Nanobody variants against the UPF0122 protein AB8B22_01685

The site on the UPF0122 protein AB8B22_01685 poses a problem of mixed chemistry. It is mostly helical, with leucine, isoleucine and phenylalanine side chains lying among charges of both signs. Covering nonpolar surface is generally favorable, but taking water away from a neighboring charge has a cost, and a binder has to balance the two.

Target sequence: MNKLEKLEDFLRHSILFLYYGELFSKKQREYLELYFEENSSFSEIAKKYKITRQAVYDNIKRGIKQLDEYEEKLKIFEKEKELKNKLLFLKSNFTLENLEKIIKEFDYDENLE

Starting nanobody (VHH): QVQLQESGGGLVQAGGSLRLSCAASGFTFSQSIMGWYRQAPGKEREFVAWILPNGVTLYADSVKGRFTISRDNAKNTVYLQMNSLKPEDTAVYYCARGVFEGGKLIVYWGQGTQVTVSS

A model of the two together, with the target as the first chain:
């Protein structure tokens, strides 16, 4: 009931938190850990840190927005998923040609910088 | 090509326990969001539990404290330990794999296994 998000959005941001959690300050990360990993209510977090429920809500809302911004800009989750799919294809269809095609995609990324 | 096969359902008396299993293939299991949903007769399919790749779990309020989801990445298998079962838990239980595509959750379903809790 005290969750900010619908289930689908909560799950998506929980996954993004796996990738970007270390980019947050210690205190902000602690709020997000309680929210995503322990499913703590805003009231429970507020009591633990001796702040208002509204202050907890504002902190978590900012954190969620920042998770979306990190993935939008960095795309680490999307790129890792794509690489995993390419490696699974290679595992099932190994040829030196297929390996070289995958390696060549990273050369393009390096050259774009 | 994605395959999810549930097992472990059956008839159990109220207060009893069952352990469901879901064997998975056709995708990278260790990096996947896995879960369980259930559907009682005449009702909509409802969320039961999710487990994320790092082992973090999420439960519906109705099962919290009684059910435990877990995964064994070596066996490509997700489990649902159901304790303190109630007649209200009677449903077909579906293994679920969640995939985010364009910011939307797409769910792949297994065929389901029947759980019946008698009073």
């Amino acid at each position: 009931m005290n969750k900010l998000e619908k289930l689908e959005d909560f799950l998506r941001h929980s996954i993004l938190f796996l990738y970007y959690g270390e980019l947050f300050s210690k205190k902000q990360r602690e709020y997000l850990e309680l929210y995503f990993e322990e499913n703590s209510s805003f009231s429970e977090i507020a009591k633990k840190y001796k702040i208002t429920r509204q202050a907890v809500y504002d902190n978590i809302k900012r954190g969620i927005k920042q998770l979306d911004e990190y993935e939008e800009k960095l795309k680490i989750f999307e790129k890792e998923k794509e690489l995993k799919n390419k490696l699974l294809f290679l595992k099932s269809n190994f040829t030196l040609e297929n390996l070289e095609k995958i390696i060549k995609e990273f050369d393009y990324d390096e050259n774009l910088e | 090509q994605v395959q999810l096969q549930e097992s472990g359902g059956g008839l159990v008396q109220a207060g009893g326990s069952l352990r469901l299993s879901c064997a998975a293939s056709g995708f990278t299991f260790s990096q996947s969001i896995m879960g369980w949903y259930r559907q009682a007769p005449g009702k909509e399919r409802e969320f039961v539990a999710w487990i994320l790749p790092n082992g973090v779990t999420l439960y519906a309020d109705s099962v919290k404290g009684r059910f435990t989801i877990s995964r064994d990445n070596a066996k490509n298998t997700v489990y649902l330990q159901m304790n303190s079962l109630k007649p209200e838990d009677t449903a077909v239980y579906y293994c679920a794999r969640g995939v985010f595509e364009g910011g939307k959750l797409i769910v792949y379903w297994g065929q389901g296994t029947q759980v019946t809790v008698s009073s």

All structures and binding effects described here are predicted by computation, not measured. Residues are numbered sequentially along each chain, not by an antibody convention. Each trial mutates the working design, meaning the best variant up to that point.

1. G103K, in the binder's CDR3, sends computed binding up sharply. The starting nanobody has no reliable placement on the target, whereas this variant adopts a defined pose with K103 lying against target R12. Both residues are positive, so any direct benefit probably comes from contact between their long hydrocarbon stems. Replacing glycine may also restrict the loop's flexibility. The variant becomes the working design.

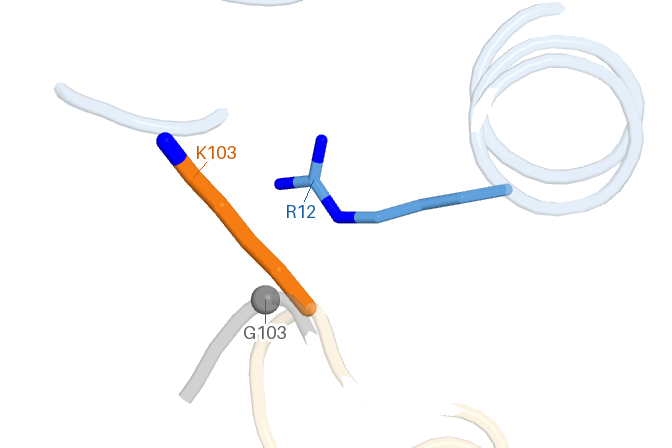
G103K beside target R12, with the old residue in gray, the new side chain in orange and target residues in blue, as in all the close-ups. Each close-up shows one of several predicted models, with close polar atoms joined by dashes; the text goes by what most predictions agree on, which may be fewer bonds.

2. F100W and G102N, made together in CDR3, give a large predicted loss. In the working design, F100 nestles among target L11, R12 and F77 while its backbone hydrogen-bonds to target K81, and G102 only grazes R12 and K81. The double mutant has no dependable pose. F100 has more contacts to lose, but this trial alone cannot divide the blame, and neither mutation is kept.

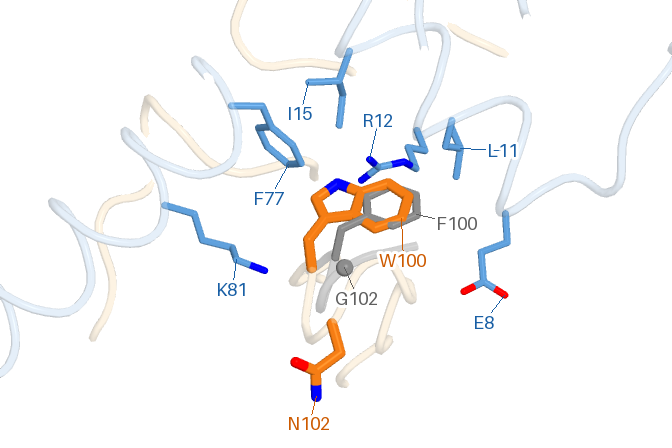
F100W and G102N with target E8, L11, R12, I15, F77 and K81.

3. With G102S and K104R, both in CDR3, the nanobody underperforms the working design in silico. Position 102 brushes target R12 and K81 before and after, and position 104 stays in marginal contact with target E8. These contacts do not explain the loss. The loop may prefer glycine's backbone freedom at 102, but the arginine could equally be responsible. Both mutations are dropped.

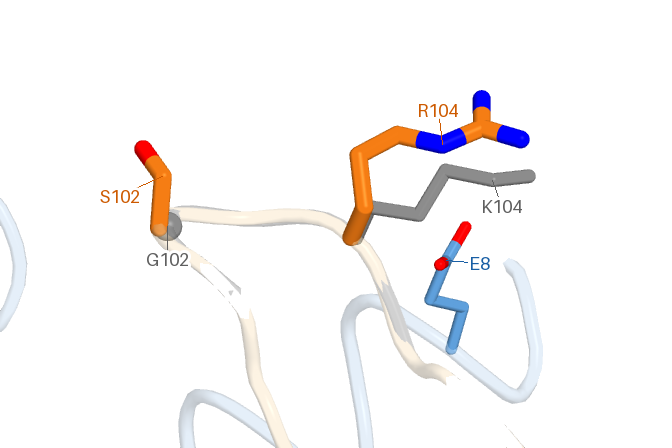
G102S and K104R with target E8.

4. L52P in CDR2, paired with L105S in CDR3, is expected to hurt binding badly. L52 normally rests on target L11, S14 and I15, while L105 lies against target E8 and L11 and makes a backbone hydrogen bond to E8. The variant cannot be placed with confidence and is set aside. Removing two leucines plausibly uncovers the helix's nonpolar face, and proline may also distort CDR2, although the effects are not separated.

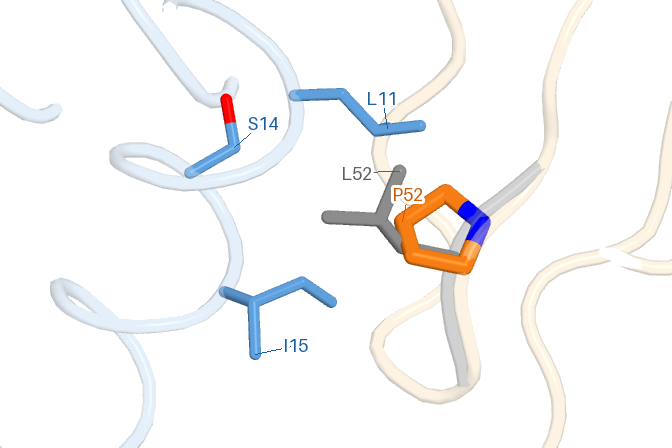
L52P, with the variant laid onto the earlier design's pose, beside target L11, S14 and I15.

5. Computed binding goes down with N54T in CDR2. Asparagine and threonine both contact target L18, and the binder's F100 even picks up a contact with target I15, so the contacts offer no clear cause. One possibility is that threonine, which branches next to the backbone, suits this part of the loop less well. N54 stays.

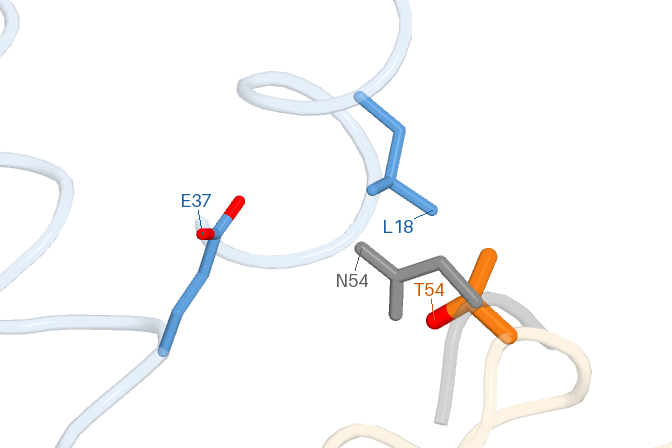
N54T with target L18 and E37.

6. F100W on its own makes the nanobody far less likely to bind, by the model. The pose that seats phenylalanine among target L11, R12 and F77 gives way to an uncertain one. This mutation is therefore enough to produce a loss like that of trial 2, without G102N. Tryptophan is still aromatic, so I infer that its larger ring system does not fit the space. It is discarded.

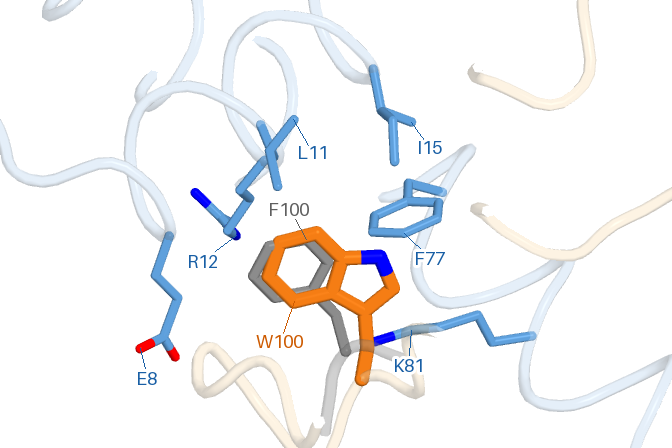
F100W with target E8, L11, R12, I15, F77 and K81.

7. For F100V, the predicted loss is large. Again no trustworthy pose emerges, and the working design keeps its phenylalanine. Valine is hydrophobic but short, and it probably cannot span target L11, F77 and the stem of R12 as a phenyl ring does. A smaller side chain seems no more acceptable here than a larger one.

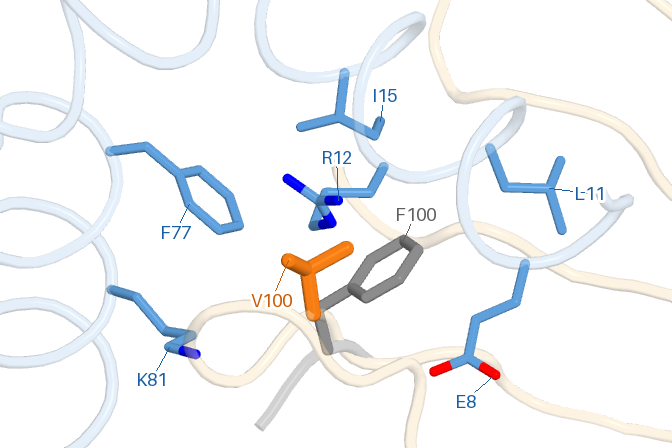
F100V with target E8, L11, R12, I15, F77 and K81.

8. The CDR3 mutation K103R underperforms in silico. Arginine keeps lysine's contact with target R12 and adds a salt bridge to target D68, but it also brings its positive charge close to that of R12. Repulsion, or the cost of accommodating the bulkier guanidinium group, may outweigh the new ion pair. A salt bridge has to be judged with its surroundings, and K103 is retained.

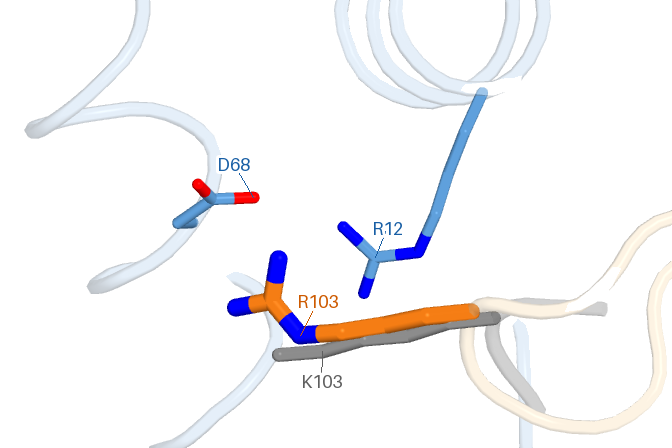
K103R with target R12 and D68.

9. F100L drives computed binding far down. As with tryptophan and valine, the nanobody loses its well-defined placement against target L11, R12 and F77, so F100 remains. Leucine is closer to phenylalanine in size than valine is, yet it lacks the flat ring. Together, the three replacements suggest that this spot selects for the size and shape of a phenyl group, beyond simple hydrophobicity.

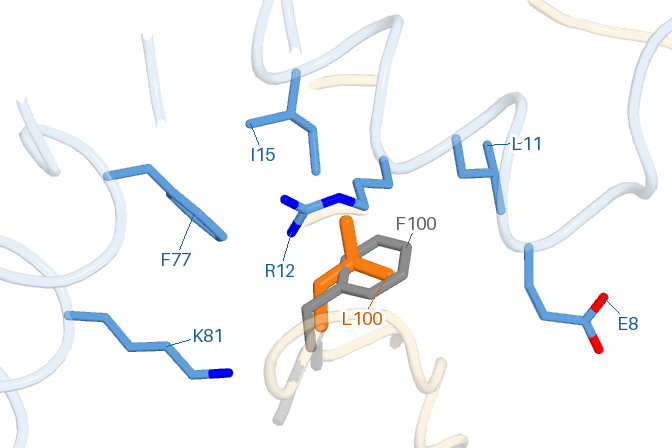
F100L with target E8, L11, R12, I15, F77 and K81.

10. Q31S, in CDR1, leaves predicted binding about where it was. Glutamine makes only glancing contact with target K84, whereas serine forms a hydrogen bond to it. Such a bond may be worth little when it merely replaces bonds to water. The working design keeps Q31.

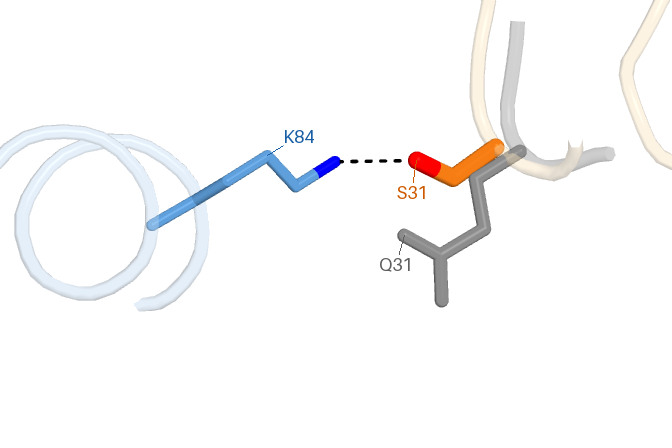
Q31S with target K84.

11. V56I in CDR2 is expected to hurt binding. Valine sits against target E37, and isoleucine keeps that contact while also reaching target L18. The binder's F100 gains a contact with target I15 as well, just as in trial 5. The added contacts do not account for the loss, though the extra bulk might nudge the nanobody into a less favorable seating. The mutation is not kept.

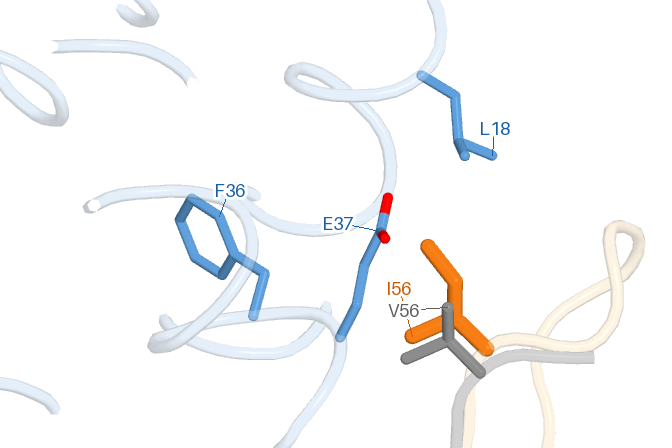
V56I with target L18, F36 and E37.

12. T28I, in CDR1, brings a predicted gain. Threonine has no persistent contact with the target, but isoleucine leans on target K84 and L88. A larger, wholly nonpolar side chain suits both the leucine and the hydrocarbon portion of the lysine, so the gain probably comes from extending the buried surface. I28 joins the working design.

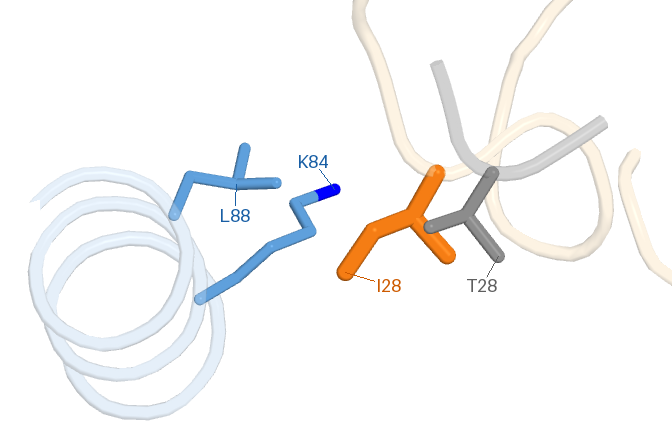
T28I with target K84 and L88.

13. Q31S, now made alongside I28, outperforms the working design in silico. Serine again trades glutamine's faint contact with target K84 for a hydrogen bond. Elsewhere, binder I33 and L52 pick up contacts with target L11, binder P53 meets target L18, and binder L58 leaves target M1. Only T28I distinguishes this background from that of trial 10, so I28 may steady or shield K84 and make the bond worth more. S31 is carried forward.

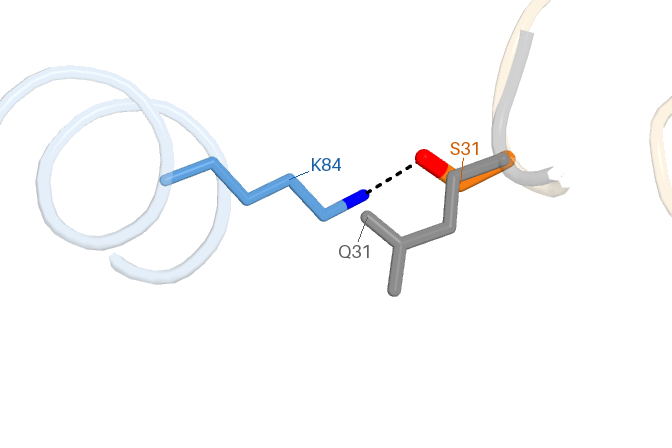
Q31S in the I28 background, with target K84.

14. Combining L58V in CDR2 with V107Y in CDR3 makes the nanobody more likely to bind, by the model. V58 keeps leucine's contact with target F10 and adds target M1. Y107 hydrogen-bonds to target E8, where valine had no lasting partner. In exchange, binder I33 and L52 lose their contacts with target L11, and binder L105 loses its backbone hydrogen bond to E8. Either mutation or both could supply the net gain, and both enter the working design.

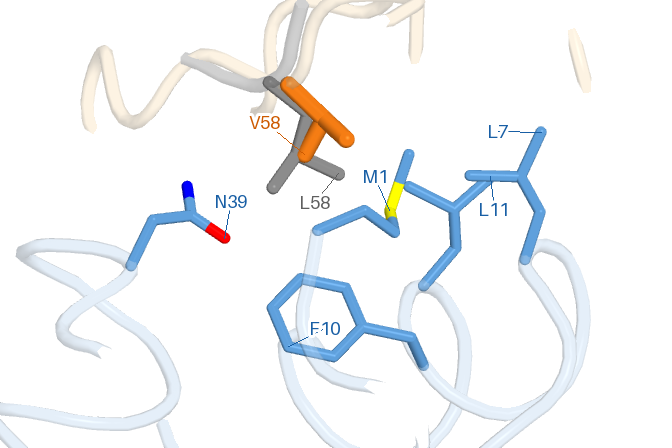
L58V with target M1, L7, F10, L11 and N39.

15. L52N in CDR2 and L105E in CDR3 together take computed binding steeply down. In the working design, L52 covers target S14 and I15, and L105 lies against target E8. The variant has no convincing pose and is rejected. Asparagine is a poor partner for isoleucine, and glutamate would put a negative charge beside E8. As in trial 4, losing both leucines appears costly, but their separate contributions remain unknown.

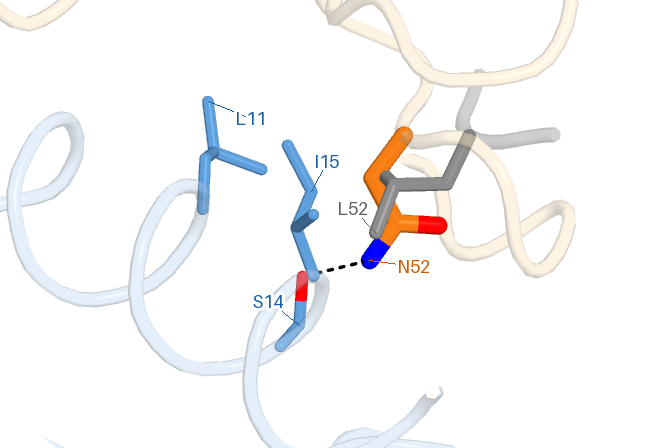
L52N with target L11, S14 and I15.

16. V56N, in CDR2, is essentially neutral for predicted binding. Asparagine rests against target E37 much as valine does. The position thus tolerates a polar side chain, which suggests that isoleucine's trouble in trial 11 is one of bulk or shape. With nothing gained, V56 stays.

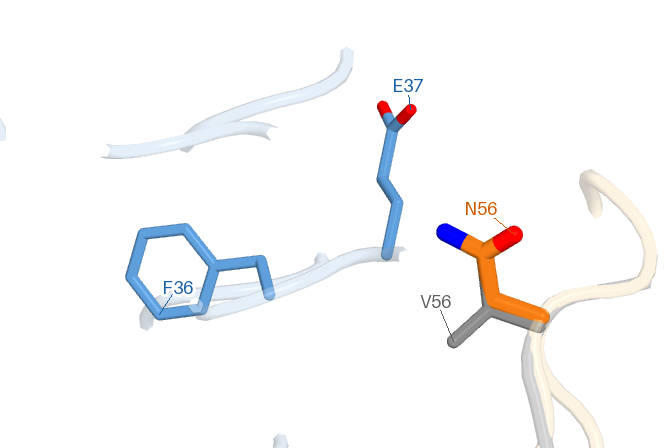
V56N with target F36 and E37.

The best design of the series is the one from trial 14, which carries T28I, Q31S, L58V, G103K and V107Y. It far outperforms the starting nanobody in silico, and its interface is predicted with confidence.

Final sequence: QVQLQESGGGLVQAGGSLRLSCAASGFIFSSSIMGWYRQAPGKEREFVAWILPNGVTVYADSVKGRFTISRDNAKNTVYLQMNSLKPEDTAVYYCARGVFEGKKLIYYWGQGTQVTVSS

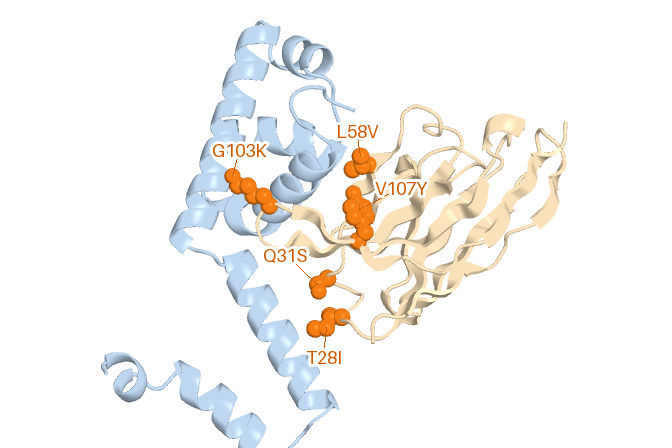
The whole final complex, with the target in pale blue, the binder in pale orange and the side chains that differ from the start as orange spheres.

For this target, the predictions favor a binder that covers the nonpolar helical surface and offers polar partners to the nearby charges. The clearest preference is for phenylalanine at binder position 100, with its ring against target L11, R12 and F77 and its backbone bonded to target K81. Binder E101 forms a salt bridge with that same lysine. At binder position 103, lysine is favored over both glycine and arginine, even though its own charge ends up near target R12.

Much of the remaining modelled cover comes from binder F47 and W50 on target L7, W50 on target L11, and binder I33, L52 and P53 on target I15. The backbone of binder T57 adds a hydrogen bond to target N39. Of these positions only 52 is varied, always together with 105, and the predictions favor keeping that pair of leucines. In CDR1 they favor a nonpolar isoleucine at 28, against target K84 and L88, together with a small hydrogen-bonding serine at 31. Binder V58 and Y107 are favored as a pair, the first against target M1 and F10 and the second bonded to target E8. Binder position 54 prefers asparagine to threonine, while 56 accepts valine or asparagine.

The predictions argue against resizing the binder's F100, replacing L52 and L105 together with proline or polar residues, enlarging V56 to isoleucine, and combining G102S with K104R. They also caution against judging a mutation by its added contacts alone, since a new salt bridge can accompany a predicted loss and the same serine can be neutral or helpful depending on its neighbors.